Biochemist: How does this 93-residue minibinder sit on its target, the preprotein translocase subunit SecB from Atribacterota?

Target: MKKETFEDFRKILDSIEFEDINIAIMGYKIEKQPEKGEITINIGKSISDLNINQNIMAVNASFRIAIEQNNEKIMSFRVEYKLLFDIQILEQLEKSLKNNEAKKMFIENQIPKFAWSFLREDFRTACTKLGLRPITLKMMK

Starting binder: GLEGFDPDDVEFALFKVEVLVWNALSNAPQKVFDDDDREAKYDISDEELDELIDELEEFIEEHGLDEDLFEEMKEILEEEIDEYRITEEDLNN

Computed backbone of the complex, before any changes:
């Protein structure tokens, strides 16, 4: 990672303010009740391209979570969030996003962090609604 | 700790640590152990942590950053990963 890429990443962050997050879709189902003991959680993510319209930047963040035990599927969960940012400094944002590496870091590393606390609560709630004891994902900083 | 270093170098190195932690956590399966603690922890081995430390050292060398800064960043990386990962204490409960 080049220092210029880090500087452009900082400028992307400095140019925006997180405004809102909405659920576009959410679904979950239980396959079986877990036995007492250890369970494994696998999380996949997919983040869309950034969409800038006037002073709003939008991005979709999709997460899929699978709970397994003894190599058997217990539960699946998916959610897609739409994140909205107010653009504070449009010219700086557009210039910094031309650095493809900085843009990729922002999409892959930063966007999921904005969504994480919402994912944590929605997943825990889904577990409860399916009759599982609540499972809390670790808070990420 | 970090008062003796160029603030820009500190910020750059901390960003690298943050990226290393995030990438490791994003690729690790999580586990929930029995009953009283339902918070998921990340399955990251000592070998995987050593690989992250090696990657951090390469980054410090590539950018000509201070070797003493590497030692500070290494401590932070180790503390961050240990906060998230499964420990021997977890396995013994």
């Amino acid at each position: 990672m080049k220092k210029e890429t880090f500087e452009d990443f900082r400028k992307i962050l400095d140019s925006i303010e997180f405004e809102d997050i909405n659920i576009a879709i959410m679904g979950y189902k239980i396959e079986k009740q877990p036995e007492k003991g250890e369970i494994t959680i696998n999380i996949g993510k997919s983040i869309s391209d950034l969409n800038i319209n006037q002073n709003i930047m939008a991005v979709n963040a999709s997460f899929r979570i699978a709970i397994e035990q003894n190599n058997e599927k217990i539960m699946s969960f998916r959610v897609e969030y739409k994140l909205l940012f107010d653009i504070q400094i449009l010219e700086q944002l557009e210039k910094s996003l031309k650095n493809n590496e900085a843009k990729k870091m922002f999409i892959e590393n930063q966007i999921p962090k904005f969504a994480w606390s919402f994912l944590r609560e929605d997943f825990r709630t889904a577990c409860t609604k399916l009759g599982l004891r609540p499972i809390t994902l670790k808070m990420m900083k | 700790g970090l008062e003796g270093f160029d603030p820009d170098d500190v910020e750059f190195a901390l960003f690298k640590v943050e990226v290393l932690v995030w990438n490791a956590l994003s690729n690790a399966p999580q586990k929930v152990f029995d009953d009283d603690d339902r918070e998921a922890k990340y399955d990251i081995s000592d070998e995987e942590l050593d690989e992250l430390i090696d990657e951090l050292e390469e980054f410090i060398e590539e950018h000509g950053l201070d070797e003493d800064l590497f030692e500070e960043m290494k401590e932070i990386l180790e503390e961050e990963i240990d906060e998230y990962r499964i420990t021997e204490e977890d396995l013994n409960n």

Structural biologist: All structures and outcomes here are computed predictions, not measurements. The binder's first helix lays Phe12 and Phe15 against the target's N-terminal region, and Trp22 against target Pro112 and Lys113. Binder residues 30 to 32 pair with a target strand, while the following loop and third helix meet the target's C-terminal tail.

Biochemist: What does Glu39→Val/Glu83→Asp do, in that loop and helix?

Structural biologist: It is predicted to stabilize the complex, and this candidate becomes the parent sequence. Val39 trades a salt bridge with target Lys138 for packing against both Thr136 and Lys138. Asp83 preserves the backbone hydrogen bond to target Lys138 and the salt bridge to Lys141. The added packing may help, but neither change is isolated.

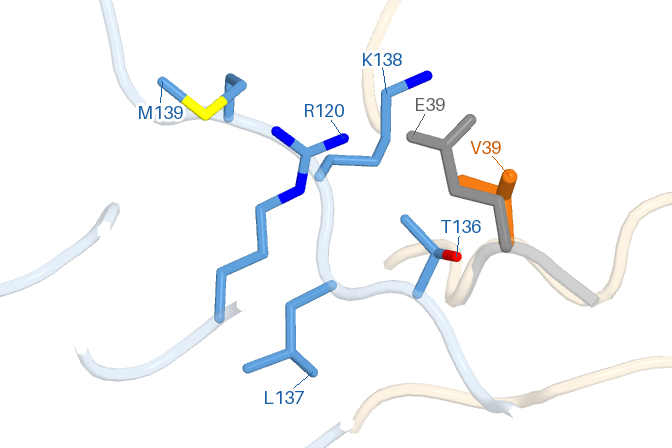
Glu39→Val, with the old side chain gray, the new one orange, and target residues including Thr136 and Lys138 blue. These views use one predicted model apiece and draw its polar contacts as dashes; the description keeps to bonds found in a majority of the models.

Biochemist: And Lys16→Ile, in the first helix?

Structural biologist: That is expected to reduce affinity. Lysine lies against target Met1, which isoleucine hardly reaches. Binder Val19 gains contact with target Met105, apparently without compensating. The parent sequence stays.

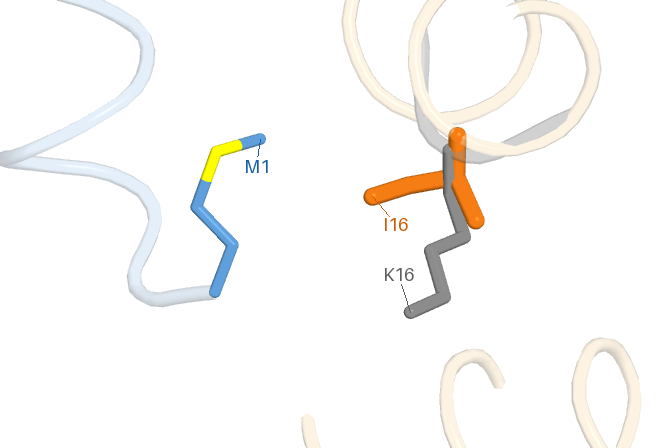
Lys16→Ile beside target Met1.

Biochemist: What about Phe59→Lys, in the second helix?

Structural biologist: It is predicted to destabilize the complex greatly. The ring rests on target Met1, whereas lysine only grazes it, and binder Asp83 loses its salt bridge. A charged side chain probably makes a poor cover for nonpolar methionine.

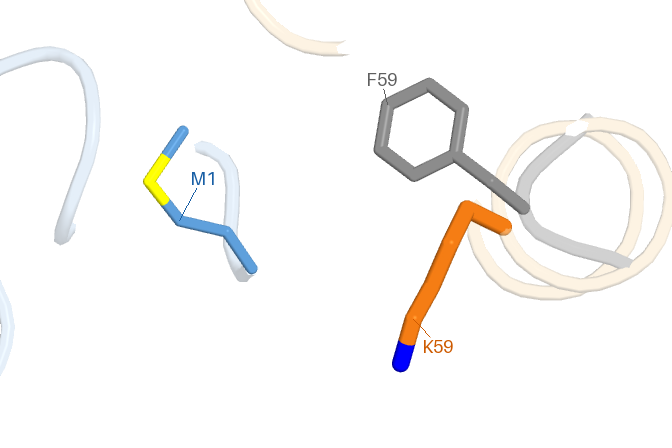
Phe59→Lys beside target Met1.

Biochemist: How does Ala40→Val fare in the loop?

Structural biologist: Predicted affinity is about the same, so alanine stays. Both residues hydrogen-bond to target Thr136 through their backbones, which needs no particular side chain. Valine adds contact with target Leu137, and binder Gln30 with target Ile41 and Ile43, without evident benefit.

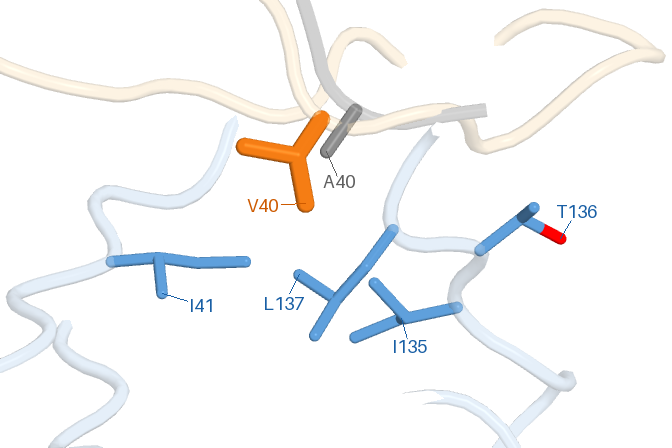
Ala40→Val with target Ile41, Ile135, Thr136 and Leu137.

Biochemist: What of Lys16→Arg/Ser26→Phe, both in the first helix?

Structural biologist: The pair leaves modelled stability essentially unchanged and is not kept. Where serine skims target Lys45, phenylalanine reaches Ile43, Gly44, Lys45, Phe63 and Trp116. However, Arg16 leaves target Met1, and binder Trp22 loses its hydrogen bond to the backbone of target Glu108. Gains and losses may cancel.

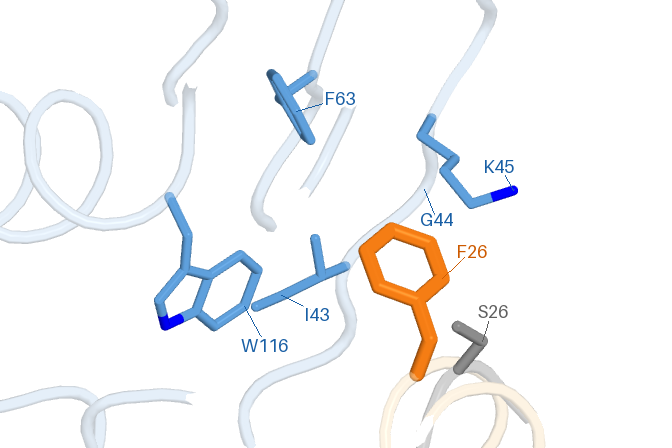
Ser26→Phe among target Ile43, Gly44, Lys45, Phe63 and Trp116.

Biochemist: And Lys31→Val/Arg38→Leu, in the strand and loop?

Structural biologist: This candidate is expected to reduce affinity sharply. Val31 still touches target Glu38 but cannot form lysine's salt bridge. Binder Leu38 removes a positive charge near target Arg133, yet gives up a hydrogen bond to the backbone of target Pro134. Either polar loss could matter.

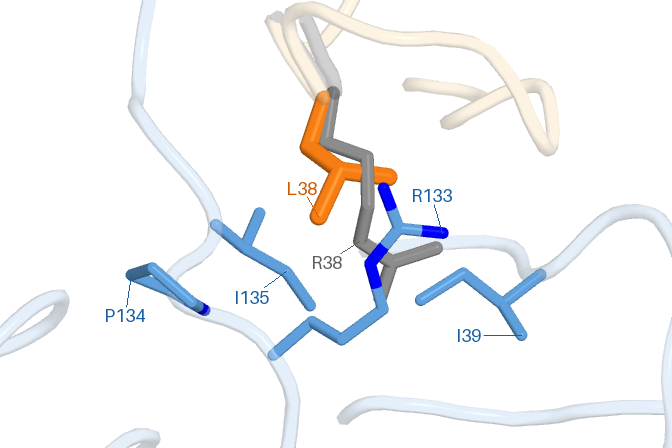
Arg38→Leu near target Ile39, Arg133, Pro134 and Ile135.

Biochemist: What if the pair is Pro29→Leu/Arg38→Leu, in the loops flanking the strand?

Structural biologist: Then predicted affinity hardly moves, and the parent sequence stands. Leu29 settles against target Thr40 and Asn42, which proline only brushes, while Leu38 behaves as before. That points toward Lys31→Val as the previous candidate's problem, although Leu29 could be masking a cost of Leu38.

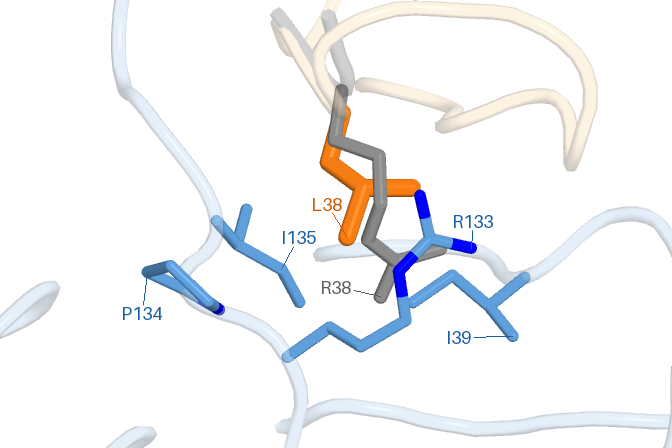
Arg38→Leu with target Arg133, Pro134 and their neighbors.

Biochemist: Back in the first helix, what does Phe12→Met do?

Structural biologist: It is predicted to destabilize the complex. Phenylalanine spans target Met1, Lys2, Lys3 and Phe6, but methionine covers only Lys3 and Phe6. Binder Lys16 also slips off target Met1. A flexible chain seems unable to replace the broad ring.

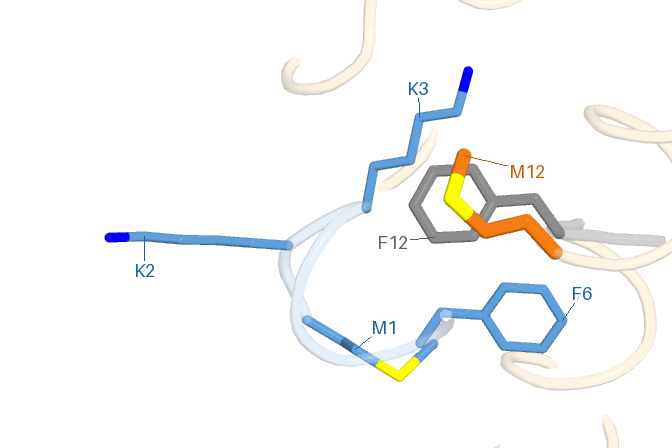
Phe12→Met against target Met1, Lys2, Lys3 and Phe6.

Biochemist: And Phe12→Ser/Phe15→Leu, a helical turn apart?

Structural biologist: Together they are expected to reduce affinity greatly. Ser12 retains target Phe6 and hydrogen-bonds to Arg10. Leu15 retains target Phe6 and Phe9 but exchanges Met1 and Met105 for Arg10 and Leu13. Binder Phe59 leaves target Met1 too, so the new contacts apparently cannot replace the aromatic cluster around it.

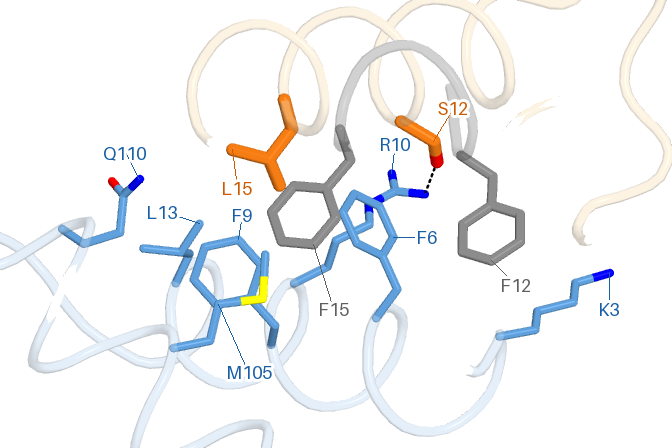
Phe12→Ser/Phe15→Leu with target residues including Phe6, Phe9, Arg10 and Leu13.

Biochemist: How about Phe15→Met/Val32→Leu, in the helix and strand?

Structural biologist: A large destabilization of the complex is predicted. Met15 holds target Phe6, Phe9 and Met105 but loses Met1. Leu32 preserves the strand pairing, while its side chain swaps target Ile41 for Ile135. Both remain nonpolar, suggesting that shape matters, though their effects cannot be separated.

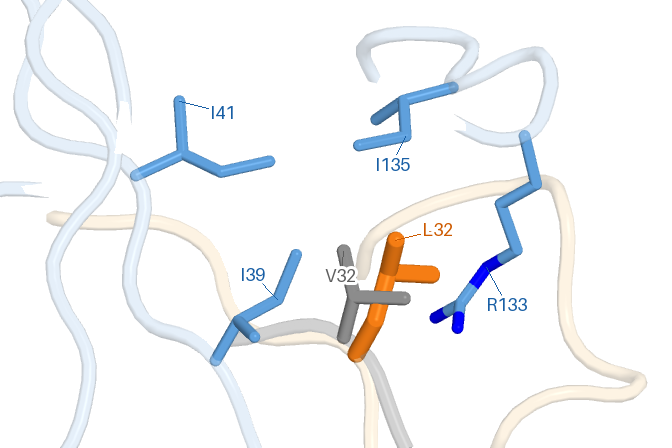
Val32→Leu among target Ile39, Ile41, Arg133 and Ile135.

Biochemist: What happens with Ser26→Ile?

Structural biologist: It is expected to reduce affinity. Isoleucine makes fuller contact with target Lys45 than serine does, so the contacts do not explain the decline.

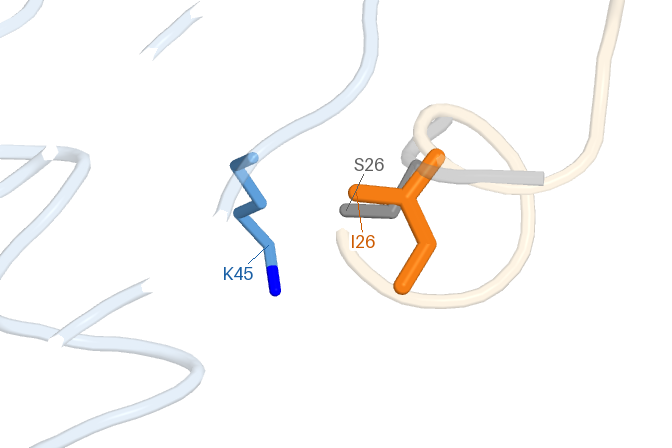
Ser26→Ile beside target Lys45.

Biochemist: And Phe12→Leu?

Structural biologist: That change is predicted to destabilize the complex severely. Leucine touches target Phe6 but abandons Met1, Lys2 and Lys3. As with methionine, being hydrophobic seems insufficient without the ring's reach.

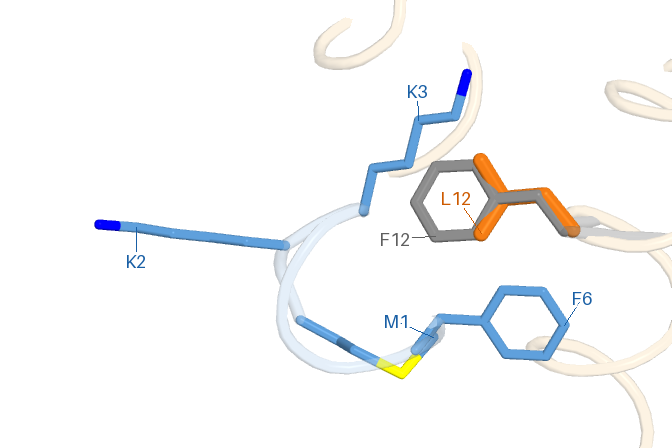
Phe12→Leu with target Met1, Lys2, Lys3 and Phe6.

Biochemist: What does Phe15→Ile do alone?

Structural biologist: It is expected to reduce affinity steeply. Isoleucine keeps target Phe6 but loses Met1, Phe9 and Met105. This shorter, branched side chain probably cannot fill the hydrophobic patch that phenylalanine occupies.

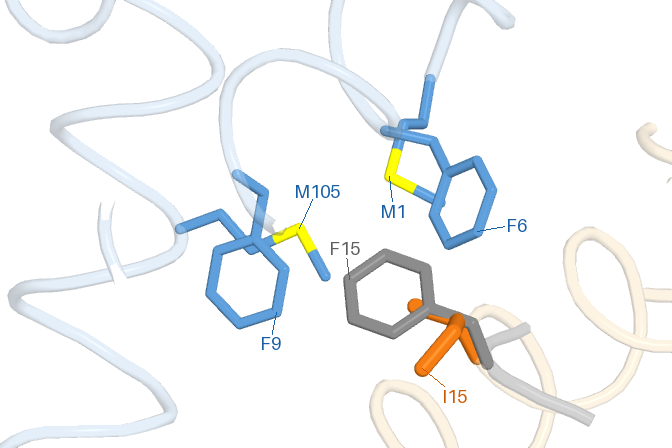
Phe15→Ile with target Met1, Phe6, Phe9 and Met105.

Biochemist: How does Ser26→Pro compare with the parent sequence?

Structural biologist: It is predicted to destabilize the complex. Proline makes only glancing contact with target Ile43 and Lys45, although binder Asn23 gains a hydrogen bond to target Asn109. Lacking a backbone amide hydrogen, proline may disturb the helix.

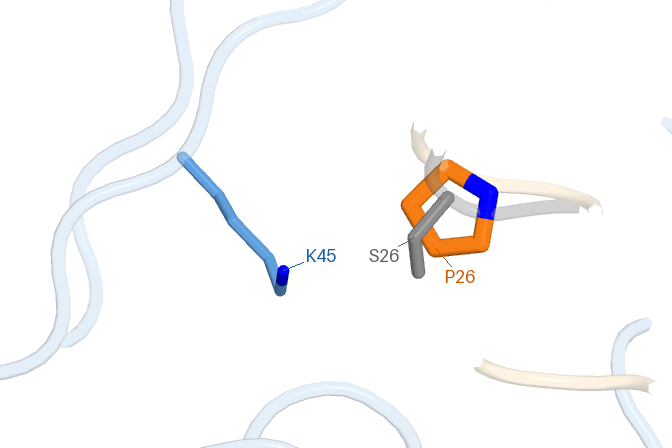
Ser26→Pro beside target Lys45.

Biochemist: And Arg38→Ala, in the loop?

Structural biologist: Reduced affinity is expected. The backbone bond to target Thr136 survives, but packing against Arg133 and the hydrogen bond to Pro134 disappear, as does binder Asp83's salt bridge. Leucine keeps that packing and is tolerated in one pairing, so bulk may be useful here.

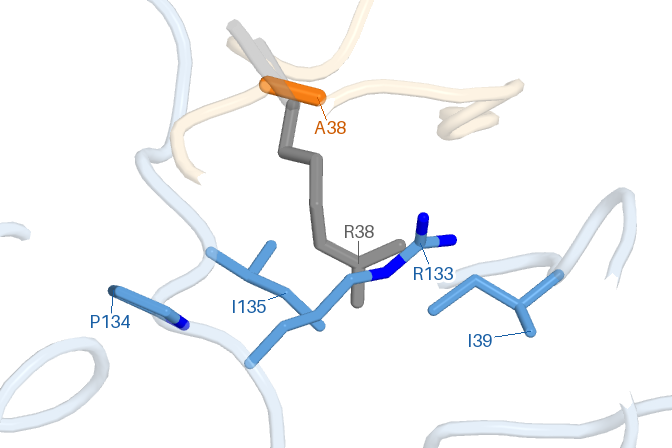
Arg38→Ala near target Ile39, Arg133, Pro134 and Ile135.

Biochemist: What about Gln30→Leu, in the strand?

Structural biologist: It is expected to enhance affinity, and it joins Val39 and Asp83 in the parent sequence. Leucine preserves the backbone hydrogen bond with target Ile41 and adds packing against Ile43. A nonpolar side chain plausibly suits this isoleucine-rich strand better than glutamine's amide.

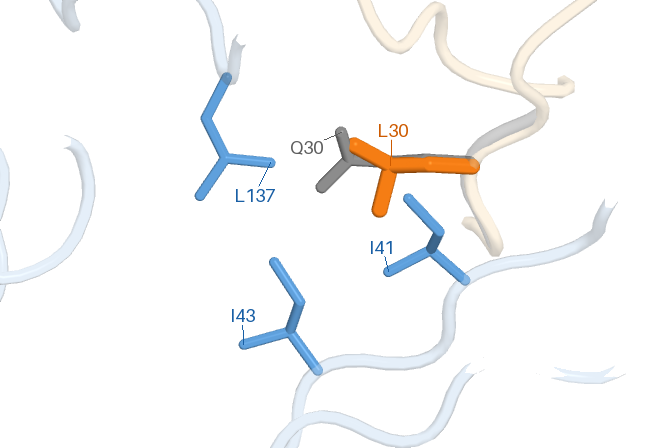
Gln30→Leu with target Ile41, Ile43 and Leu137.

Biochemist: And Glu11→Ala/Glu80→Asp, in the first and third helices?

Structural biologist: Predicted stability is much the same, so neither is carried forward. Ala11 still touches target Phe6 but forfeits the salt bridge to Arg10. Asp80 forms one with target Lys141, where glutamate has no lasting contact. One bridge may offset the other.

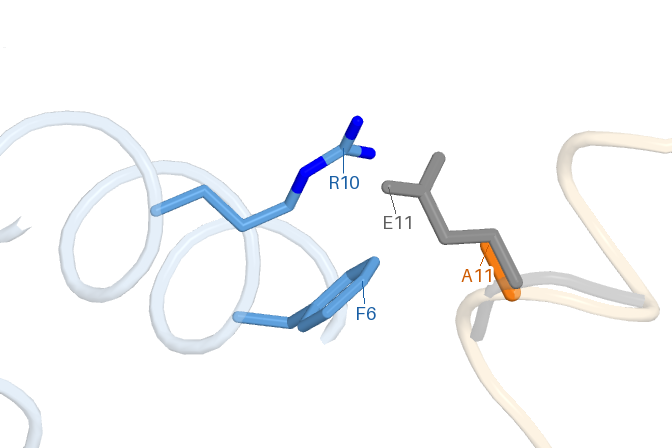
Glu11→Ala beside target Phe6 and Arg10.

Biochemist: What does Tyr42→Phe/Phe59→Glu do, in the loop and second helix?

Structural biologist: It is predicted to destabilize the complex. Phe42 sits more snugly against target Trp116 and Met140 than tyrosine, but Glu59 replaces packing against target Met1 with a hydrogen bond to its backbone. Binder Tyr84 also loses its bond to target Met139. The result echoes Phe59→Lys, though either change could contribute.

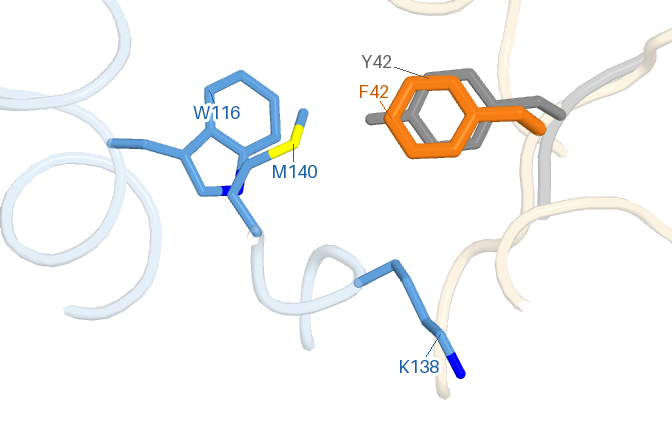
Tyr42→Phe with target Trp116, Lys138 and Met140.

Biochemist: Which candidate is best overall?

Structural biologist: The one carrying Gln30→Leu/Glu39→Val/Glu83→Asp, which is predicted to stabilize the complex greatly relative to the start, with a confidently modelled interface.

Final binder: GLEGFDPDDVEFALFKVEVLVWNALSNAPLKVFDDDDRVAKYDISDEELDELIDELEEFIEEHGLDEDLFEEMKEILEEEIDDYRITEEDLNN

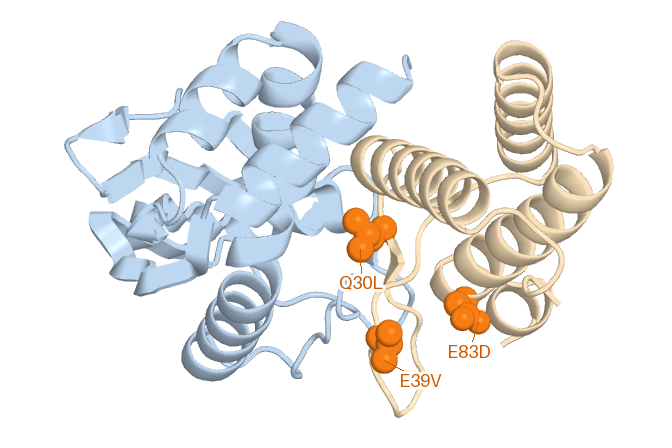
The final complex, with the target pale blue, the binder pale orange, and the side chains that differ from the start as orange spheres.

Biochemist: So what does this target want from a binder?

Structural biologist: The predictions favor phenylalanine at binder positions 12, 15 and 59, together covering target Met1, Phe6, Phe9 and Met105, with binder Lys16 alongside. In the binder's strand they favor nonpolar Leu30 against target Ile43, and probably positive Lys31 opposite target Glu38. Along the target's tail, they favor a sizable binder residue at 38 and the Val39 and Asp83 pair. Binder Trp22 and Tyr84 also make extensive contacts, but are never varied.

The predictions argue against trading those three rings for aliphatic or polar side chains, and against isoleucine at 16 or 26, proline at 26 and alanine at 38. Extra contact alone, as with valine at 40, does not guarantee higher predicted affinity.